The target is a DUF4390 domain-containing protein from Pseudomonadota.

Target sequence: MLNLQNKLGIIFLIALLANPGFTEFSINYAETSLIDGIYVLDAELNFHLTEVAIEALQNGVSLPLVFTTVIERNRWYLWNKTVVTIKQPYELKYYALSRQYGLKNLTTDTQENFAYLEAAIDYLNKVKDLPLLGQQKLTDSPDEYWVYLQIHLDIESLPVPLRPIAHLSSQWRLSSSWYSCPLQP

Starting binder sequence: DDEDEAALVEATRLFIRLRATGDVDESRSLADQLAVLRDSVSDDIRDIVSQVYETAREIVEEKEQQ

The predicted pose of the binder on its target:
């Protein structure tokens, strides 16, 4: 009895002391639809950079940003099975000579340039018709499948001396909670 | 800790400016400021700031050879 009340009090205190899921990154919404036999994702991301991250960017430090999408199948007898993992790494860089922000999609090796930072971030935040999974690849009803999204700054891609700082500083631990939605037509 | 967080931010700012500058004298001055910061920080983060300083010295030495 006494140990149970102390354990509940400790758990509650730890939850209050833990940074309660407030991160600089978030996901505003996500939904799927079925277009021509392919499930696609629409989402609104929120890559909200800190002042220190912006300062580093403007001084020539590339910012490695990652959008992760995971589809899992729920199984009543086991843990969920991962069906698809899609990681979309981006590199955000400031070009001082041209005074432009370059956003490079490292999957396609294509780059978009923007006159100001907010335009680059708005472009990155907008996800439209992202292909996830062909309908024919489902082995169970769609009701058994869930989509999980997360965005983060990839600390391990920063310049080496900044990595230990990035693990300790709230200015660099930029990530979102996992966002979930069902796979729906 | 607020003081440790401020010191990590300062170390970051000194390092990114040192890395970005083309002026060797400025690079040396920024490295010297990192050394002062290293000596002033708490035990909890001194090793981290020391590693930043050591990398900053390597960069200065490379610039001096140019």
């Amino acid at each position: 009895m006494l140990n149970l009340q102390n354990k509940l009090g400790i758990i509650f205190l730890i939850a209050l002391l833990a940074n309660p899921g407030f991160t600089e990154f978030s996901i505003n919404y996500a939904e799927t639809s079925l277009i021509d036999g392919i499930y696609v994702l629409d989402a609104e991301l929120n890559f909200h950079l800190t002042e220190v991250a912006i300062e580093a960017l403007q001084n020539g430090v590339s910012l490695p940003l990652v959008f992760t999408t995971v589809i899992e199948r729920n199984r009543w007898y086991l843990w969920n099975k991962t069906v698809v993992t899609i990681k979309q790494p981006y590199e955000l860089k400031y070009y001082a000579l041209s005074r432009q922000y370059g956003l490079k999609n490292l999957t396609t090796d294509t780059q978009e340039n923007f006159a100001y930072l907010e335009a680059a971030i708005d472009y990155l935040n907008k996800v439209k018709d992202l292909p996830l999974l062909g309908q024919q690849k489902l082995t169970d009803s769609p009701d058994e499948y869930w989509v999980y999204l997360q965005i983060h700054l990839d600390i391990e891609s920063l310049p080496v001396p900044l990595r230990p700082i990035a693990h300790l500083s709230s200015q660099w631990r930029l990530s979102s909670s996992w966002y979930s939605c069902p796979l729906q037509p | 800790d607020d003081e440790d967080e401020a010191a990590l931010v300062e170390a970051t700012r000194l390092f990114i400016r040192l890395r970005a500058t083309g002026d060797v004298d400025e690079s040396r001055s920024l490295a010297d400021q990192l050394a002062v910061l290293r000596d002033s920080v708490s035990d909890d983060i001194r090793d981290i700031v020391s590693q930043v300083y050591e990398t900053a010295r390597e960069i200065v030495e490379e610039k001096e050879q140019q």

Every structure and binding effect described here comes from computation, not from measurement.

## Variant 1

How would you rate Thr55→Asp in the binder for predicted affinity: positive, negative or null?

Prediction: Negative, most likely. In the binder's third helix, Asp55 rests against target Pro161 just as threonine does, and binder Val52 gains contact with target Ile165. A charge beside a nonpolar proline ring may carry a cost in this setting, but the contacts do not explain the decline. The starting design remains the baseline.

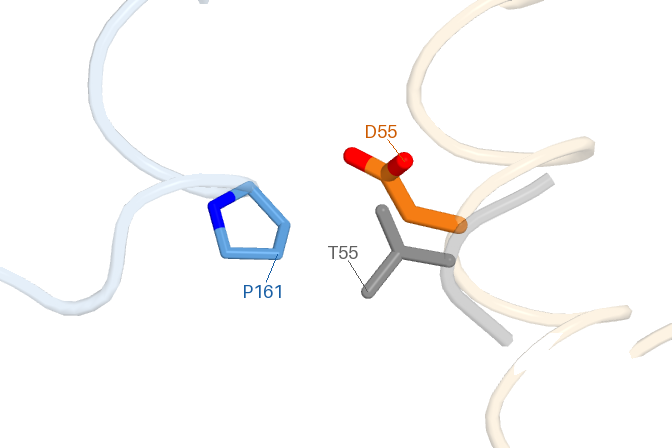
Thr55→Asp beside target Pro161, with the old side chain in gray, the new one in orange and target residues in blue. Throughout, dashed lines are the polar contacts of just the one model drawn; only those that persist from model to model count as bonds in the text.

## Variant 2

Is the pair Val9→Thr and Phe15→Trp bad news for predicted binding?

Prediction: No, it is good news. Both sit in the binder's first helix. Thr9 trades valine's packing against target Val52 for glancing contact with Val52, Ser169 and Gln171. Trp15 keeps phenylalanine's contacts with target Pro161 and Leu162 and also reaches Pro159. Proline rings stack well against aromatic faces, so the larger ring plausibly helps, although neither substitution is tested alone. Both enter the baseline.

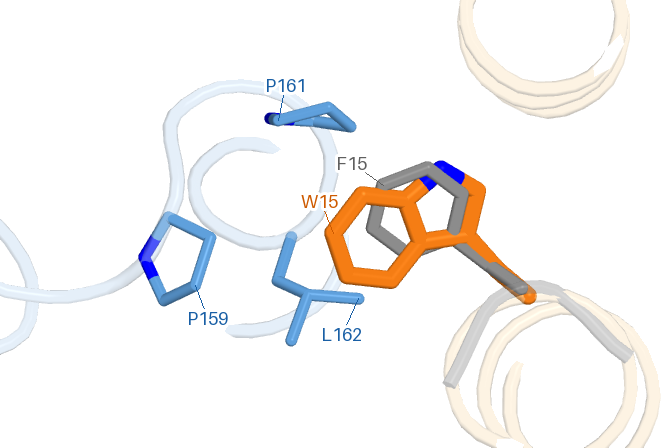
Phe15→Trp with target Pro159, Pro161 and Leu162.

## Variant 3

How does a variant with Asp1→Asn, Thr9→Ala and Thr55→Ser compare with the baseline in predicted affinity?

Prediction: It falls short. Binder position 1 has no lasting contact with the target in either form. Ala9 still grazes target Val52 but no longer reaches Ser169 or Gln171. Ser55 stays against target Pro161, and binder Val52 picks up target Ile165. Trimming two threonines may leave the fit looser, but the cost cannot be assigned to any one substitution. The baseline stands.

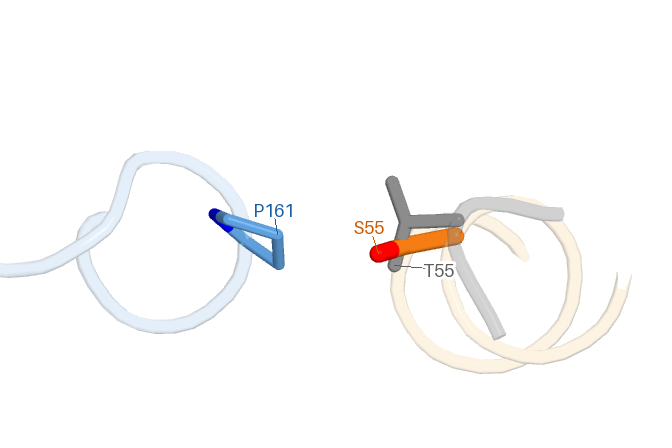
Thr55→Ser beside target Pro161.

## Variant 4

Do Ile16→Leu and Arg17→Gln spell trouble for modelled binding?

Prediction: Yes, binding suffers. Binder Ile16 lies against target Glu55 and Ala56, whereas leucine keeps only Ala56. Neutral Gln17 gives up arginine's salt bridge to Glu55, and binder Ala20 loses target Asn59. Both substitutions thus loosen the hold on one target helix, and either the altered shape or the missing charge could be responsible. Neither is kept.

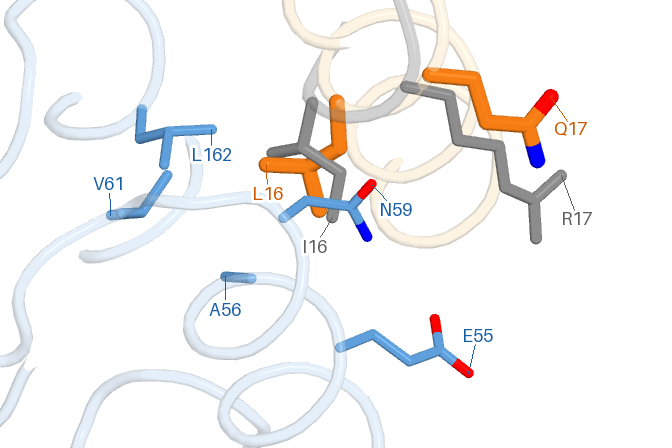
Ile16→Leu and Arg17→Gln with target Glu55, Ala56, Asn59, Val61 and Leu162.

## Variant 5

Is Ala20→Met positive, negative or null for predicted affinity?

Prediction: Strongly negative, most likely. Met20 meets target Asn59, as alanine does, but its neighbors in the first helix rearrange. Binder Ile16 exchanges target Glu55 for Val61, and binder Arg17 loses its salt bridge to Glu55. The longer side chain may nudge this end of the helix out of its preferred position. The baseline keeps Ala20.

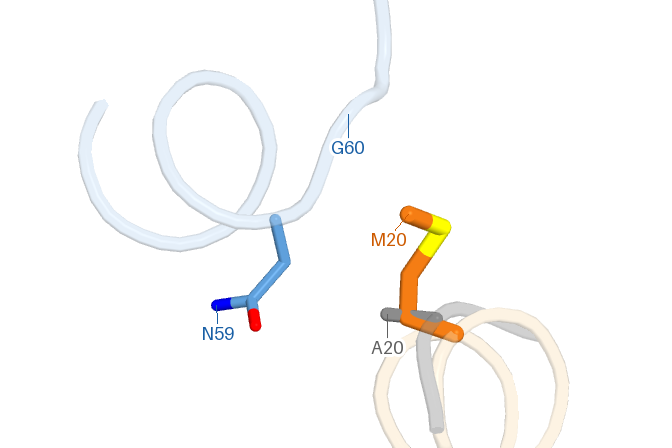
Ala20→Met with target Asn59 and Gly60.

## Variant 6

Would you call Leu8→His with Arg19→Ala bad news for predicted binding?

Prediction: Yes, very bad news. Binder His8 still touches target Ile165 and Leu168, but it presents a polar ring to a greasy patch that leucine suits chemically. Ala19 loses arginine's light contact with target Asn59, Gly60 and Val61. Meanwhile, binder Ile16 shifts from target Glu55 to Asn59, and binder Ile48 gains target Ile165. Partly burying histidine is a plausible cost, though the two effects are entangled. Both substitutions are dropped.

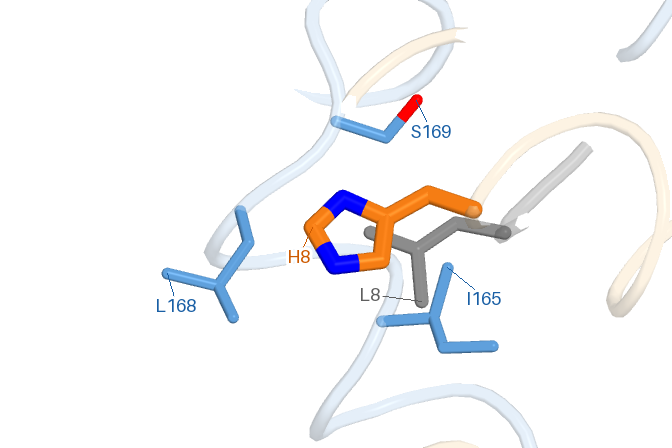
Leu8→His with target Ile165, Leu168 and Ser169.

## Variant 7

Where does Arg19→Asn stand against the baseline in computed affinity?

Prediction: It ranks lower. Binder Arg19 only brushes target Asn59, Gly60 and Val61, and the shorter asparagine makes no persistent contact at all. Binder Val52 gains target Ile165, which does not make up the difference. This lone substitution suggests that arginine's reach or charge is useful even where its contact looks marginal. Arg19 stays.

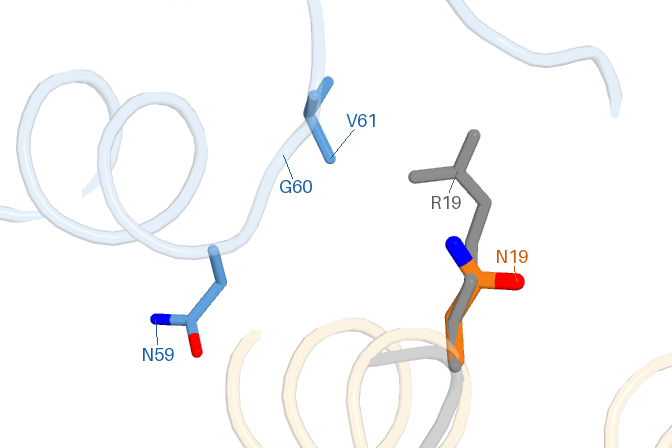
Arg19→Asn with target Asn59, Gly60 and Val61.

## Variant 8

Does modelled binding suffer from Ala11→Gly, Ala20→Gln and Ile48→Tyr together?

Prediction: Yes, severely. The variant cannot be placed reliably on the target, so only the old contacts can guide us. Binder Ala11 skims target Ile165, Ala20 sits against target Asn59, and Ile48 nestles against target Pro164 and Leu168. Glycine tends to destabilize a helix, while glutamine and tyrosine both demand more room. Any of these could disturb the fit, and none is carried forward.

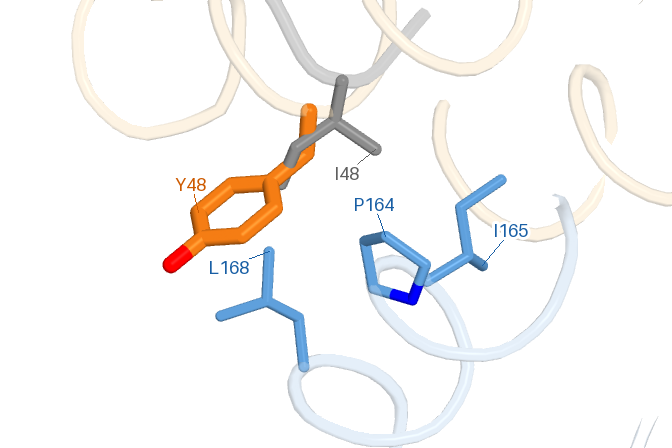
Ile48→Tyr with target Pro164, Ile165 and Leu168.

## Variant 9

What rating does Ile16→Gln earn for predicted affinity: positive, negative or null?

Prediction: Negative, most likely, and by a wide margin. Binder Ile16 supplies a branched hydrocarbon surface against target Glu55 and Ala56. With glutamine there, no dependable binding arrangement emerges. Since nothing else changes, position 16 appears to need nonpolar packing, perhaps because an amide would give up water without finding good hydrogen-bond partners. The baseline is unchanged.

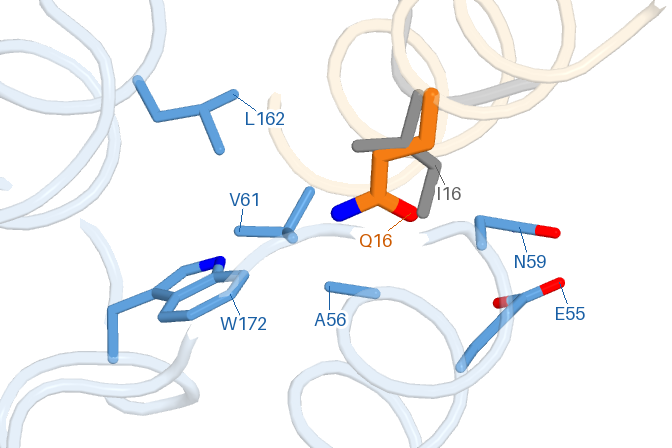
Ile16→Gln with target Glu55, Ala56, Asn59, Val61, Leu162 and Trp172.

## Variant 10

Are Glu5→Asp and Ala11→Ser unwelcome news for predicted binding?

Prediction: Yes, they are. Binder Glu5 hydrogen-bonds to target Ser169 and Ser170, including the Ser170 backbone, and also leans against Ser169. Aspartate, one carbon shorter, keeps the hydrogen bonds but loses that packing. Ser11, like alanine, has only faint contact with target Ile165. Both new residues are also poorer helix formers, which may add to the cost. Neither is retained.

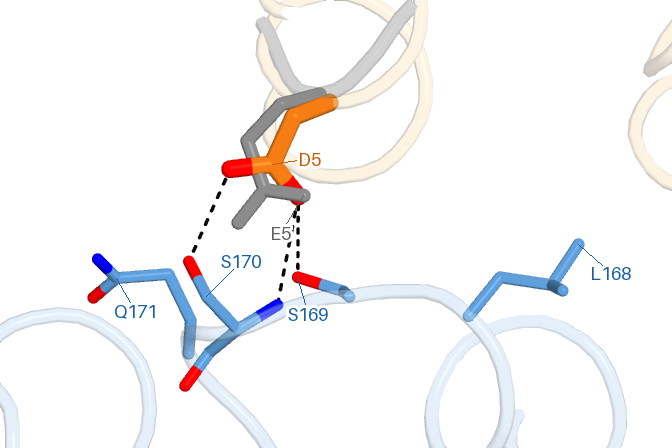
Glu5→Asp with target Leu168, Ser169, Ser170 and Gln171.

## Variant 11

How do Arg19→Gln, Ala20→Met and Thr55→Asn together measure up to the baseline in predicted affinity?

Prediction: They fall below it. Binder Gln19 loses arginine's light touch on the target, while Met20 stays on target Asn59 and Asn55 on target Pro161. Binder Thr9 settles against target Val52 and Ile16 gains target Asn59 and Val61, but Ile16 loses target Glu55 and Leu8 loses target Leu168. The first helix seems to shift, as with Met20 alone, though the contacts do not say why the penalty is milder here. The baseline holds.

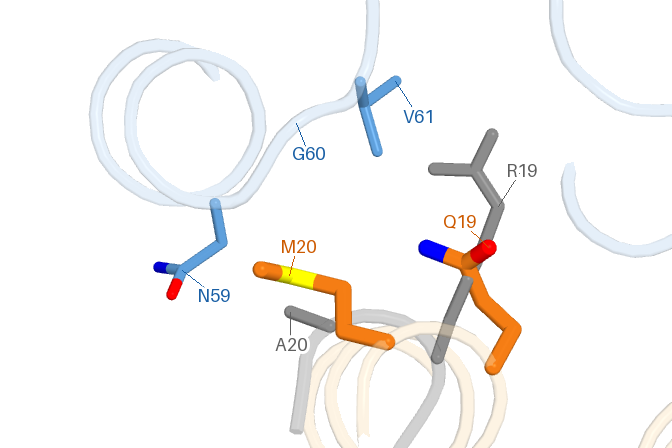
Ala20→Met and Arg19→Gln with target Asn59, Gly60 and Val61.

## Variant 12

On the current baseline, is Thr55→Asp bad news for modelled binding?

Prediction: No, binding improves. Binder Asp55 keeps threonine's contact with target Pro161, and binder Arg19 now hydrogen-bonds to the backbone of target Gly60. The same substitution hurt the starting design, which lacked Thr9 and Trp15. Because Trp15 also touches Pro161, it may change the surroundings of the aspartate, but that is an inference. A substitution's value can depend on the rest of the sequence. Asp55 joins the baseline.

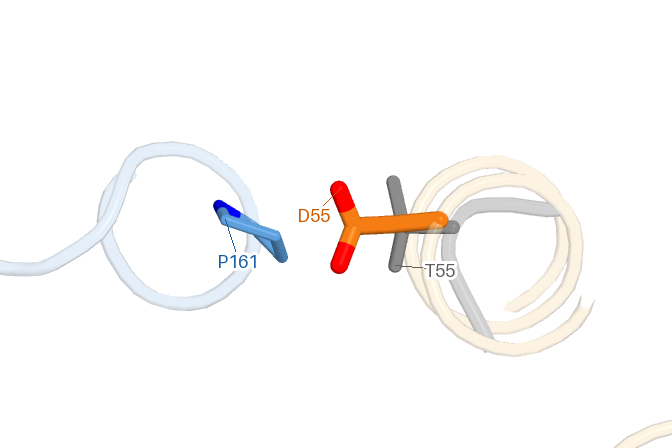
Thr55→Asp beside target Pro161.

## Variant 13

Should Glu5→Asp, Leu8→Met and Thr12→Ile be rated positive, negative or null for predicted affinity?

Prediction: Heavily negative, most likely. Binder Asp5 holds target Ser170 but lets go of Ser169. Met8 keeps target Ile165 and Leu168, and Ile12 adds target Leu162 and Ile165 to threonine's contact with Trp172. Binder Ile48 and Val52 also gain Ile165. However, binder Ile16 loses target Glu55, and the hydrogen bond from Arg19 to target Gly60 disappears. Extra hydrophobic contact in the middle may come at the expense of both edges. All three are discarded.

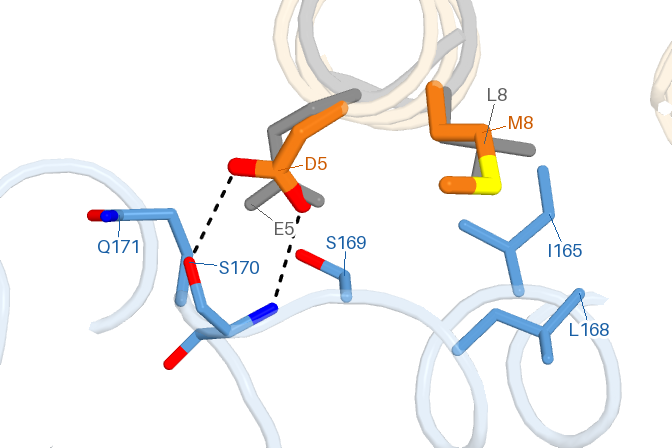
Glu5→Asp and Leu8→Met with target Ile165, Leu168, Ser169, Ser170 and Gln171.

## Variant 14

Does Arg13→Val bode ill for predicted binding?

Prediction: Yes, it does. Binder Arg13 lies along target Glu55 and forms a salt bridge with it. Valine, short and uncharged, scarcely reaches that residue. Binder Ile16 also loses Glu55, and Arg19 loses its bond to target Gly60. The long, positive side chain therefore seems to steady this part of the interface. The baseline keeps Arg13.

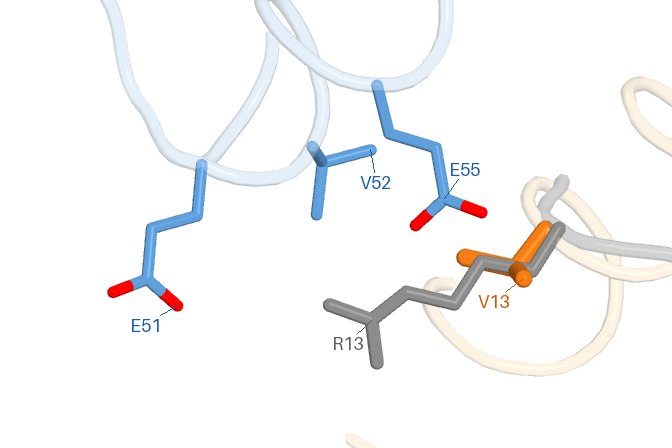
Arg13→Val with target Glu51, Val52 and Glu55.

## Variant 15

How does the combination of Ile16→Val, Ser40→Asn and Gln51→Gly compare with the baseline in predicted affinity?

Prediction: It comes out ahead. Binder Val16 keeps isoleucine's contacts with target Ala56, Asn59 and Val61 while giving up Glu55. Position 40, in the binder's second helix, stays clear of the target, and Gly51 loses glutamine's slight contact with target Pro164. The bond from binder Arg19 to target Gly60 is lost too. Valine preserves the nonpolar, branched character of position 16, but the contacts do not explain the gain, and no single substitution can claim it. All three enter the baseline.

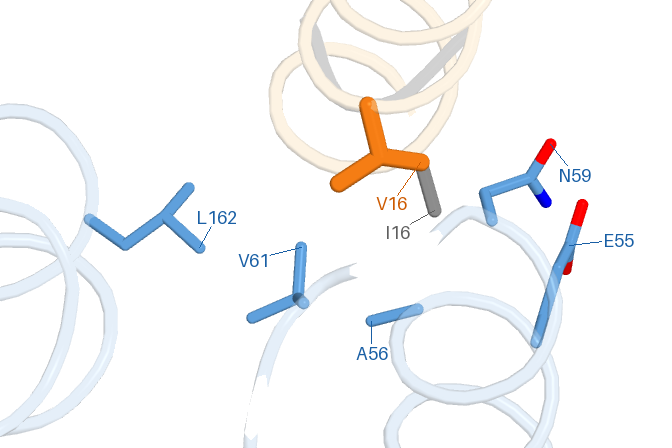
Ile16→Val with target Glu55, Ala56, Asn59, Val61 and Leu162.

## Variant 16

Is modelled binding in trouble with Leu8→Lys, Trp15→Phe and Arg17→Tyr?

Prediction: Yes, in serious trouble, and the variant finds no trustworthy position on the target. In the baseline, binder Leu8 covers target Ile165 and Leu168, Trp15 spans target Pro159, Pro161 and Leu162, and Arg17 just reaches target Asn59. Phenylalanine is tolerated in the starting design, so a charged lysine on the hydrophobic patch is the more natural suspect, although tyrosine may contribute. None is adopted.

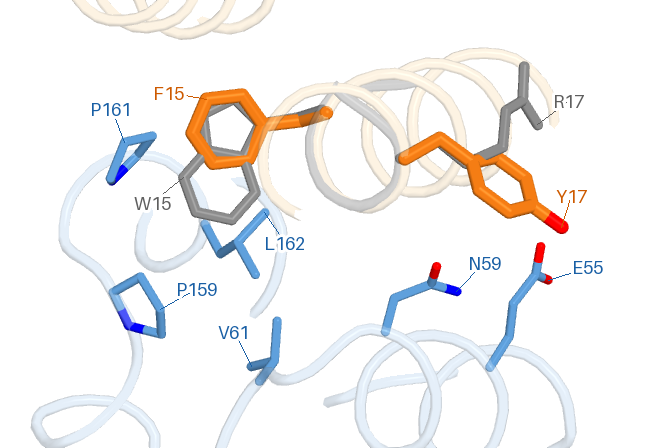
Trp15→Phe and Arg17→Tyr, laid onto the earlier design's pose, with target Glu55, Asn59, Val61, Pro159, Pro161 and Leu162.

## What the predictions favor

The best design is variant 15, which carries Val9→Thr, Phe15→Trp, Ile16→Val, Ser40→Asn, Gln51→Gly and Thr55→Asp. It is predicted to bind far better than the starting design, with a confidently modelled interface.

Final binder sequence: DDEDEAALTEATRLWVRLRATGDVDESRSLADQLAVLRDNVSDDIRDIVSGVYEDAREIVEEKEQQ

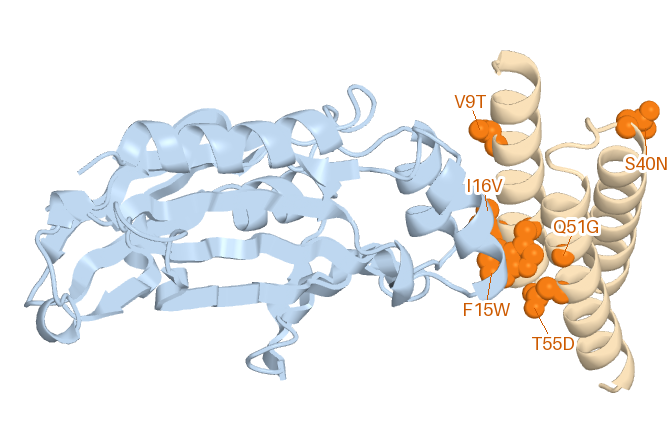
The whole final complex, with the target in pale blue, the binder in pale orange and the side chains that differ from the start as orange spheres.

The predictions favor a largely nonpolar center, supplied mostly by the binder's first helix. Leu8 covers target Ile165 and Leu168, Thr12 meets target Leu162 and Trp172, and a large aromatic at position 15 spans target Pro159, Pro161 and Leu162. Position 16 suits valine or isoleucine against target Ala56, Asn59 and Val61, and position 20 suits a small alanine beside Asn59. From the third helix, Ile48 meets target Pro164 and Leu168, while Asp55 sits by target Pro161 and helps only in the background containing Thr9 and Trp15.

At the edges, the predictions favor long, charged binder side chains: Glu5 for target Ser169 and Ser170, Arg13 for target Glu55, and Arg19 near target Gly60. Single substitutions argue against glutamine at 16, methionine at 20, valine at 13 and asparagine at 19. Combined substitutions suggest, less firmly, avoiding polar or charged residues at 8, a shorter acid at 5 and a bulky ring at 48.